How does a nanobody grip a surface where glycines leave little to hold and acidic side chains would rather stay in water? That is the problem posed by this stretch of strands and loops on the bacterial Immunity protein 8.

Target: MNKLDIKGIDFGSENLEIYTPEVSGNFCVWLNLTIGLENIDGGHLFQVGICTTSWLEHQTLAKDFYIPRHMIIVNGFDYKLIKSTIDEIISSAERPTWEQSLQVLCRFFSWEYEDYQS

Starting nanobody: QVQLVESGGGLVQAGGSLRLSCAASGSNLRLVNAGWYRQAPGKQREVVATSGANGGINYADSVKGRFTISRDNDKNTVDLQMNNLKPEDTADYYCRALLRDDSGYYYNYWGQGTQVTVSS

Structure prediction before any mutation:
Amino acid sequence: MNKLDIKGIDFGSENLEIYTPEVSGNFCVWLNLTIGLENIDGGHLFQVGICTTSWLEHQTLAKDFYIPRHMIIVNGFDYKLIKSTIDEIISSAERPTWEQSLQVLCRFFSWEYEDYQS
Amino acid sequence: QVQLVESGGGLVQAGGSLRLSCAASGSNLRLVNAGWYRQAPGKQREVVATSGANGGINYADSVKGRFTISRDNDKNTVDLQMNNLKPEDTADYYCRALLRDDSGYYYNYWGQGTQVTVSS
Repeated sequence: MNKLDIKGIDFGSENLEIYTPEVSGNFCVWLNLTIGLENIDGGHLFQVGICTTSWLEHQTLAKDFYIPRHMIIVNGFDYKLIKSTIDEIISSAERPTWEQSLQVLCRFFSWEYEDYQS
Repeated sequence: QVQLVESGGGLVQAGGSLRLSCAASGSNLRLVNAGWYRQAPGKQREVVATSGANGGINYADSVKGRFTISRDNDKNTVDLQMNNLKPEDTADYYCRALLRDDSGYYYNYWGQGTQVTVSS
């Protein structure tokens, strides 16, 4: 089993520990995740959407449906909960090879090279 | 190993100017995102200015109109021009950068810091 490590979580210039969305309970923000192998410098860039149920409701009012991809649906912006949830997903994606872990990670997070062929 | 090297700090009188520079020394990595942060004694590190690969630039409210961030992708440098400096700008200034290698790997690094002191 290769252990995964999160090298960074970013949202523009924001300090995520104290970040508060403009509209509590109605937002969709996209976080950048740098994920790689434990004890190896560097990683790959992924994105995950942190979206509220009210935000989703507004999307479906316009088009009667919305097909979410790579999103964690929350009731509000709680960075501690968001971070622990991301950590659980990353832990669940640990496999014997990076390529195998990557396949699992792409089910949850948007990867920069998701659609590239080898 | 990749290193970020800051320069340009020093002592300046209020109303003066300084230009900080940050370079990704010793590598062929490409600059993706970069920013300048500062930490005054006894305070949390705060964002000053950021520059993204898509040309997005953000400034802290306390420095808007006085500070200008710029980048040179060919030289892998990010600079902070600081004008009309005030005593409250006194801090250690740190460069942070997201860099990318030819293999598609991303690296997040902080510089060692450069001290800016603004005397009244």

All structures and binding effects here are computed, not measured in a laboratory. Numbering runs sequentially along each chain, with no antibody scheme, and every substitution is in the binder. Each mutant is compared with the working design, the best so far. Initially that is the starting nanobody, which has no reliably modelled position on the target.

## Glutamine at 107

Problem: Does Y107Q, in the CDR3 loop, make the binder–target association less stable?

Solution: Yes, it is predicted to be less stable. A flexible amide replaces an aromatic ring, but neither version docks convincingly, so contacts cannot explain the loss.

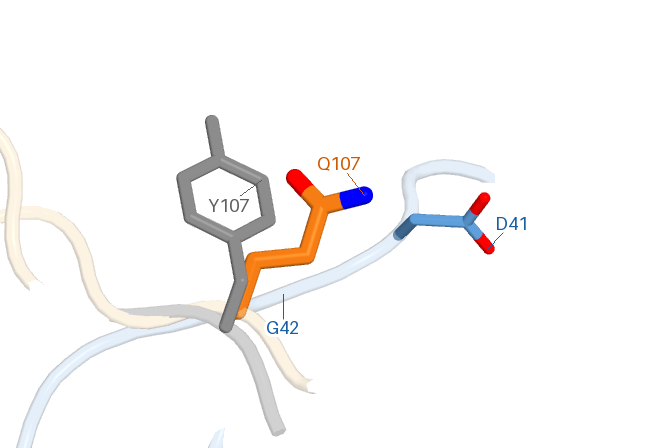
Y107Q near target Asp41 and Gly42, with the old side chain gray, the new one orange and target residues blue. Here and below, any dashes link polar atoms that lie close in one sampled model; the discussion ignores those that don't recur across predictions.

## Several CDR3 substitutions

Problem: Will R100I/Y105S/Y107H/N108Y let the binder engage the target more strongly?

Solution: No, less strongly, by prediction. The loop gives up an arginine's charge and rearranges its aromatics. Its placement stays uncertain, and no single substitution can be blamed.

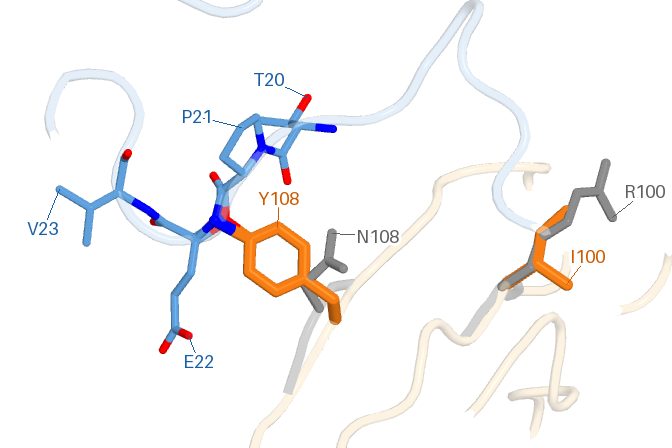
R100I and N108Y with target Thr20, Pro21, Glu22 and Val23, the old binder overlaid on the new pose.

## Valine at 106

Problem: How does binding shift, if at all, with Y106V?

Solution: Predicted binding shifts downward. Valine keeps this CDR3 position hydrophobic but shortens its reach. There are no dependable contacts to compare.

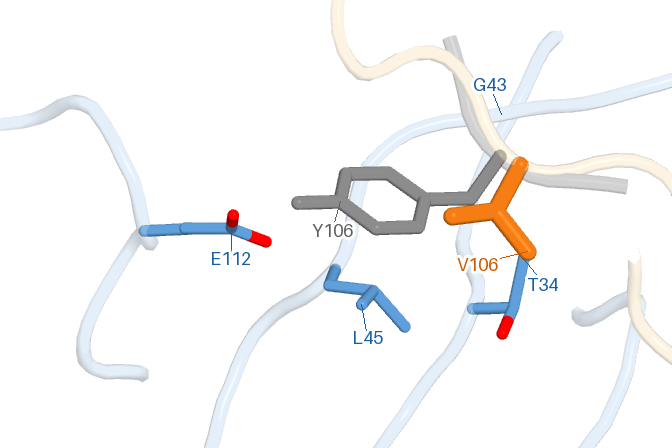
Y106V with target Thr34, Gly43, Leu45 and Glu112.

## Asparagine at 106

Problem: Does Y106N destabilize the association?

Solution: Yes, the modelled association is less stable. The binding mode remains unresolved, but a small polar residue, like a small greasy one, seems a poor stand-in for the ring.

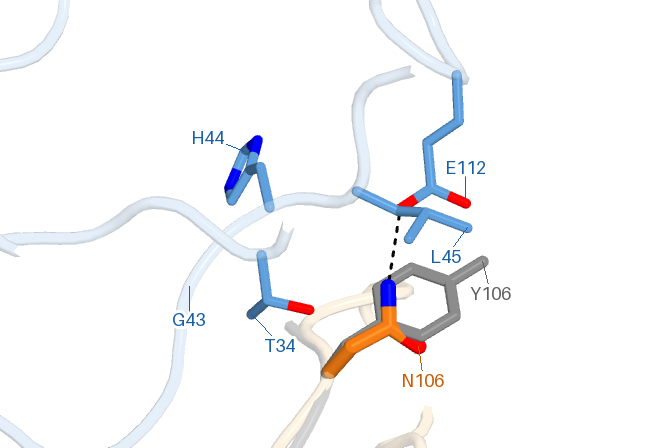
Y106N with target Thr34, Gly43, His44, Leu45 and Glu112.

## Substitutions across CDR2 and CDR3

Problem: Will N58I/R96K/Y105W/Y106R strengthen engagement?

Solution: No, weaker engagement is predicted. CDR2 loses an amide, while CDR3 swaps one base for another, enlarges one ring and trades the next for a positive charge. Without a trustworthy complex, the cause stays open.

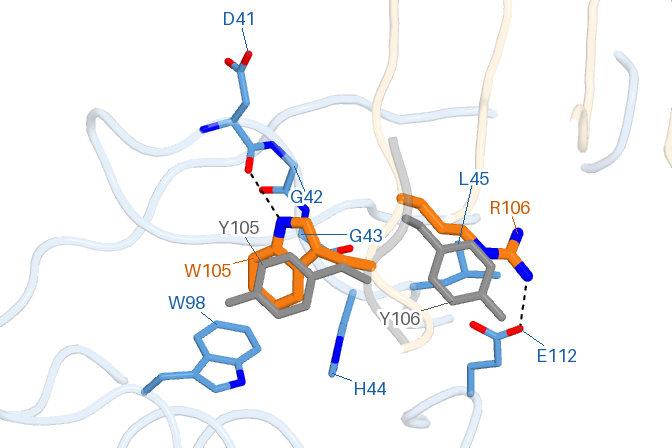
Y105W and Y106R with target Asp41 through Leu45, Trp98 and Glu112.

## Glutamate at 107

Problem: Which way, if any, does Y107E move binding?

Solution: Downward, in the calculation. A carboxylate replaces the CDR3 ring, with no settled interface before or after to show why that hurts.

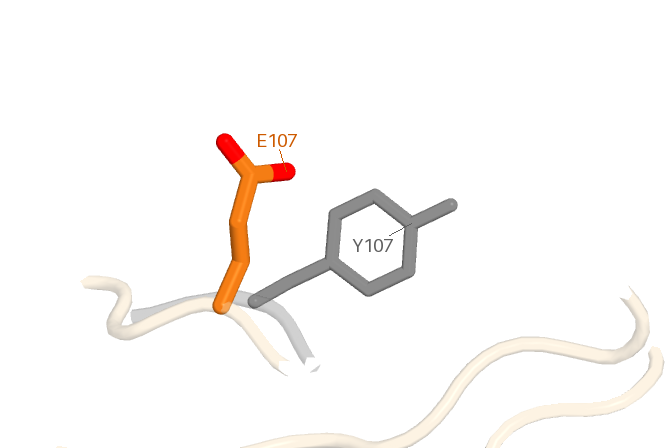
Y107E, with the old binder overlaid on the new pose and no target residue near enough to draw.

## Leucine at 107

Problem: Does Y107L make the complex less stable?

Solution: Yes, predicted stability falls. Docking is still uncertain, but hydrophobicity alone apparently cannot replace tyrosine here. The starting nanobody remains the working design.

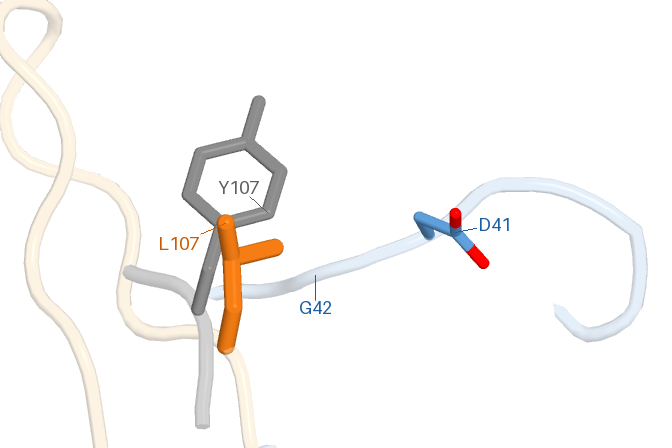
Y107L near target Asp41 and Gly42.

## Methionine at 105

Problem: Will Y105M let the binder engage more strongly?

Solution: Yes, more strongly, according to the prediction. A defined binding mode emerges, with Met105 in CDR3 lying against target Gly42, Gly43 and His44.

Glycines leave their backbone exposed, and a slender, flexible methionine may fit that surface better than a rigid ring. The serine and tryptophan tried here came with other substitutions, so they do not test the idea. Y105M joins the working design.

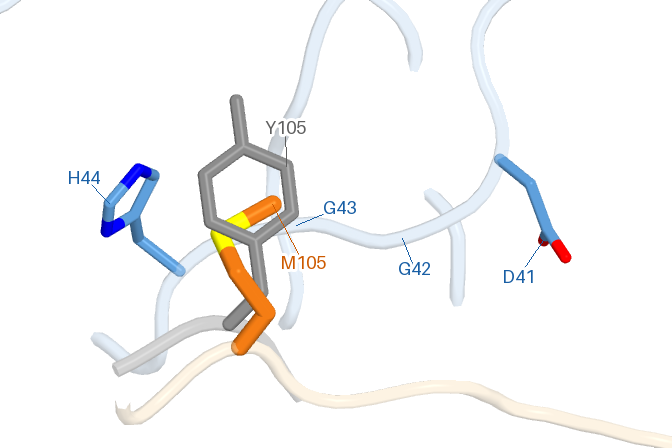
Y105M with target Asp41, Gly42, Gly43 and His44.

## Histidine at 104

Problem: How does binding respond to G104H?

Solution: Predicted binding hardly shifts. Gly104 in CDR3 only grazes target Tyr113, whereas histidine rests against it. Meanwhile, binder Arg100 loses its hydrogen bond to that tyrosine, so gain and loss may cancel. The working design keeps its glycine.

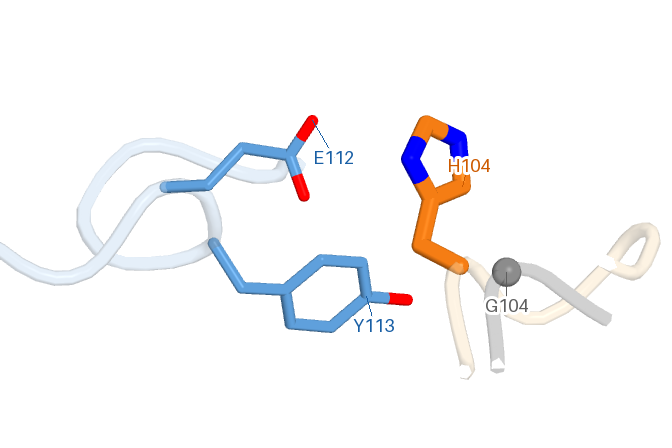
G104H with target Glu112 and Tyr113.

## Aspartate at 107

Problem: Does Y107D make the association less stable?

Solution: Yes, it is predicted to be far less stable. Binder Tyr107 lies against target Asp41 and Gly42, and with aspartate the defined binding mode disappears.

Repulsion from Asp41 may contribute, but neutral glutamine and leucine also lose ground in the starting nanobody. The likelier shared cause is removal of the broad aromatic face. Tyr107 stays.

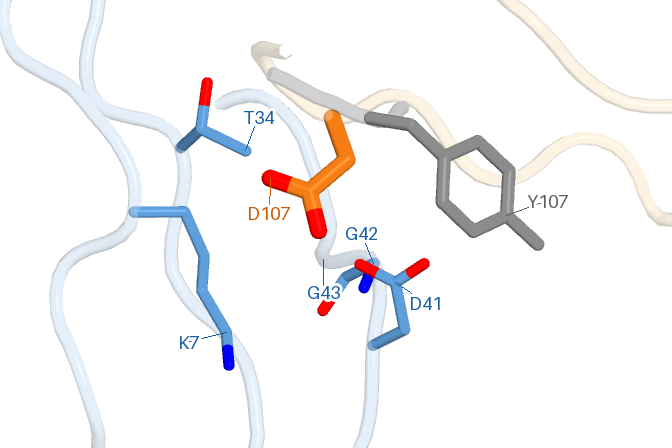
Y107D overlaid on the earlier design's pose, with target Lys7, Thr34, Asp41, Gly42 and Gly43.

## Phenylalanine at 106

Problem: Will Y106F tighten the binder's hold?

Solution: No, the modelled hold is about as strong. Binder Tyr106 forms a backbone-to-backbone hydrogen bond with target Gly43, nestles against Leu45 and Glu112, and hydrogen-bonds to Glu112.

Phenylalanine lacks the hydroxyl and gives up the bond to Glu112 but keeps the rest, suggesting that the ring matters most. With no gain, tyrosine is retained.

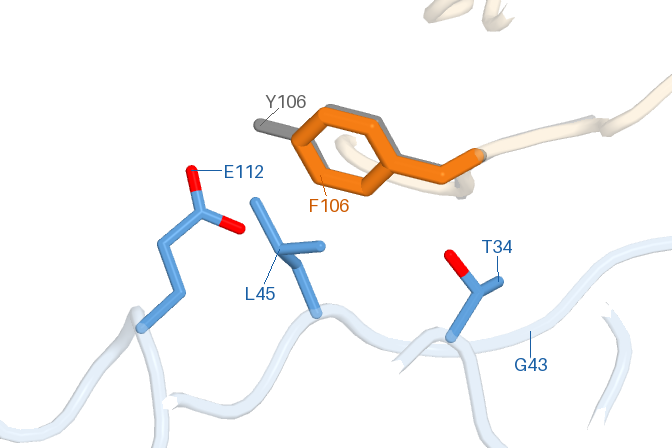
Y106F with target Thr34, Gly43, Leu45 and Glu112.

## Glutamate at 104

Problem: How does binding shift, if at all, with G104E?

Solution: It stays roughly level in the prediction. Glutamate turns glycine's glancing contact with target Tyr113 into real packing. However, binder Arg100 loses its hydrogen bond to Tyr113, and binder Arg96 its salt bridge to target Asp10. This looks like another even trade, and it is not carried forward.

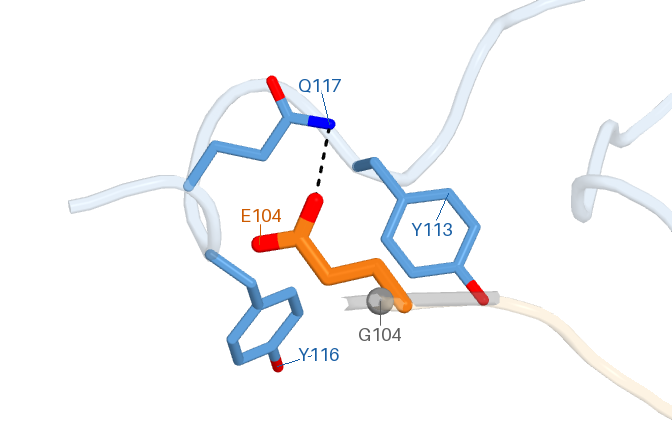
G104E with target Tyr113, Tyr116 and Gln117.

## Lysine at 35

Problem: Does G35K, in CDR1, destabilize the association?

Solution: No, the association is predicted to become more stable. Gly35 has no lasting contact with the target, while lysine reaches Asp10 and forms a salt bridge.

Binder Arg96 gives up its own bridge to Asp10 and hydrogen-bonds to the backbone of target Lys7 instead. The benefit plausibly comes from keeping the acid paired while engaging more of the strand. G35K enters the working design.

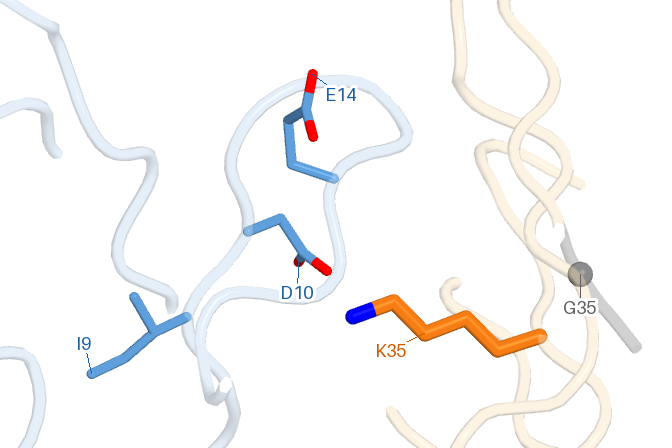
G35K with target Ile9, Asp10 and Glu14.

## Tryptophan at 100

Problem: Will R100W make the binder engage more strongly?

Solution: No, computed engagement is weaker. Arg100 in CDR3 hydrogen-bonds to target Tyr113, which tryptophan merely brushes. The position 104 mutants lose the same bond without an overall penalty, but they add packing on Tyr113. Here little seems to compensate, and Arg100 stays.

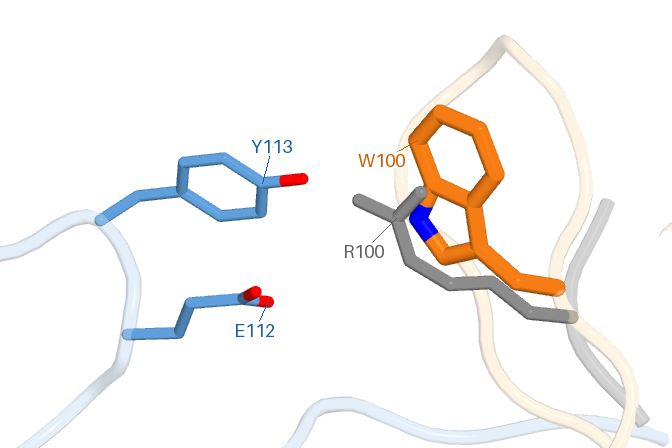
R100W with target Glu112 and Tyr113.

## Serine at 106

Problem: What does Y106S do to binding?

Solution: Predicted binding drops sharply. Binder Tyr106 bonds to target Gly43 and Glu112 and leans on Leu45, while the serine mutant has no reliable placement at all.

Together with valine, asparagine and phenylalanine, this suggests that the ring anchors the loop, perhaps holding its backbone in line with Gly43. The working design is unchanged.

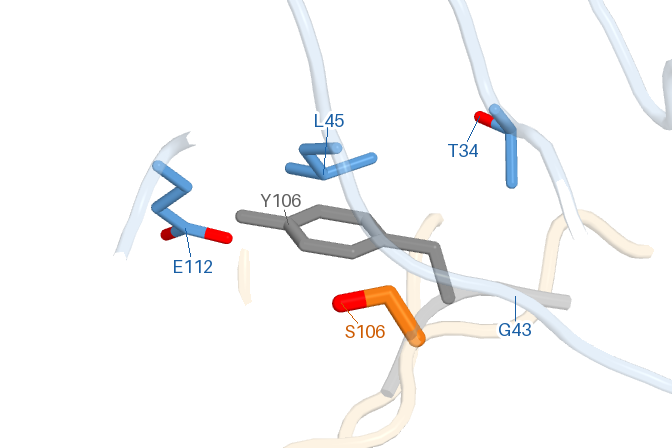
Y106S with target Thr34, Gly43, Leu45 and Glu112.

## Histidine at 57

Problem: Does I57H, in CDR2, make the association less stable?

Solution: No, predicted stability is about the same. Isoleucine and histidine both just skim target Ser13, so this position is probably too peripheral for the swap to matter. Ile57 is kept.

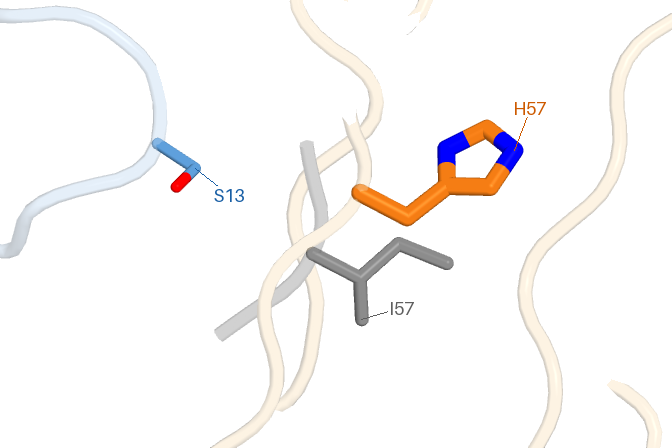
I57H beside target Ser13.

## Substitutions at 52, 56, 104 and 108

Problem: Will G52F/G56R/G104H/N108D let the binder engage more strongly?

Solution: Yes, far more strongly, by prediction. In CDR2, Phe52 covers target Gly12 and Ser13, which glycine scarcely reached. Arg56 has no persistent contact, losing glycine's faint touch on Ser13.

In CDR3, His104 turns a light contact with target Glu112 and Tyr113 into packing and a hydrogen bond with Tyr113, while binder Arg100 loses its bond there. Asp108 sits against target Gly8, giving up asparagine's hydrogen bond to the Lys7 backbone. Binder Arg96 also lets go of that backbone.

Binder Lys35 now touches target Ser13 and hydrogen-bonds to the backbones of Gly12 and Glu14. A closer fit around this loop may explain the gain, but no single substitution can take the credit, and G104H alone made little difference earlier. The whole set is adopted.

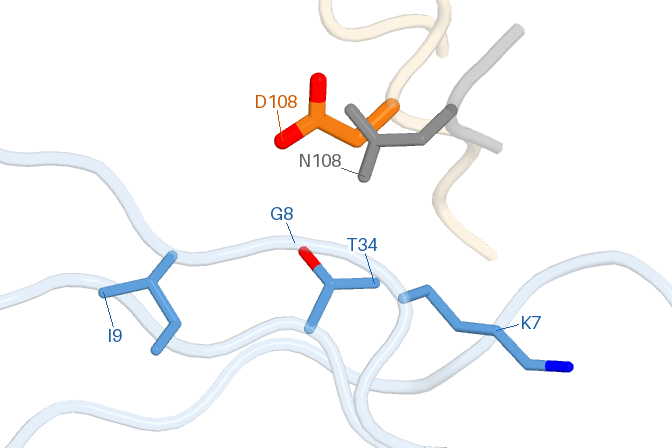
N108D with target Lys7, Gly8, Ile9 and Thr34.

## What this target wants

The best design overall carries G35K/G52F/G56R/G104H/Y105M/N108D. It has a confidently modelled interface and far better predicted binding than the start.

Final nanobody: QVQLVESGGGLVQAGGSLRLSCAASGSNLRLVNAKWYRQAPGKQREVVATSFANGRINYADSVKGRFTISRDNDKNTVDLQMNNLKPEDTADYYCRALLRDDSHMYYDYWGQGTQVTVSS

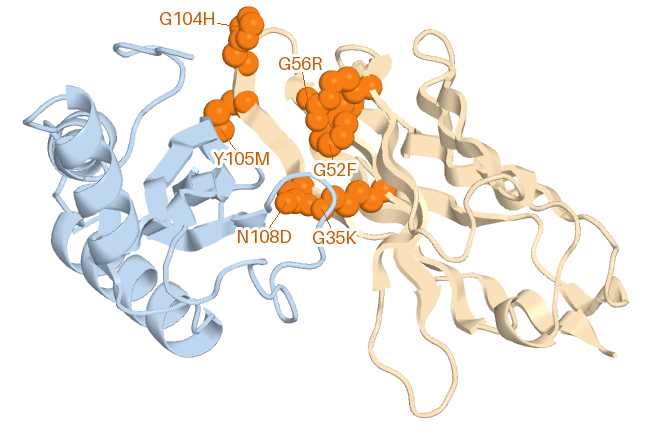
The whole final complex, with the target pale blue, the binder pale orange and side chains that differ from the start as orange spheres.

The predictions favor a CDR3 that lies along target Asp41 through Leu45. That means flexible methionine at binder position 105, an aromatic ring at 106 with its hydroxyl optional, and tyrosine at 107. Binder Tyr109 adds a hydrogen bond to Asp41.

They also favor positive charge facing target Asp10, which forms salt bridges with both Lys35 and Arg96 in the final binder. The adjoining target loop, Gly12 through Asn15, meets binder Phe52, Thr50 and Asn58 along with framework Tyr37, Arg45 and Val47, although none of these is tested alone. Target Tyr113 appears to suit a hydrogen-bonding partner such as Arg100 or His104.

The substitutions to avoid, on these predictions, are small non-aromatic residues at 106, tryptophan at 100, and replacements for the ring at 107, especially aspartate.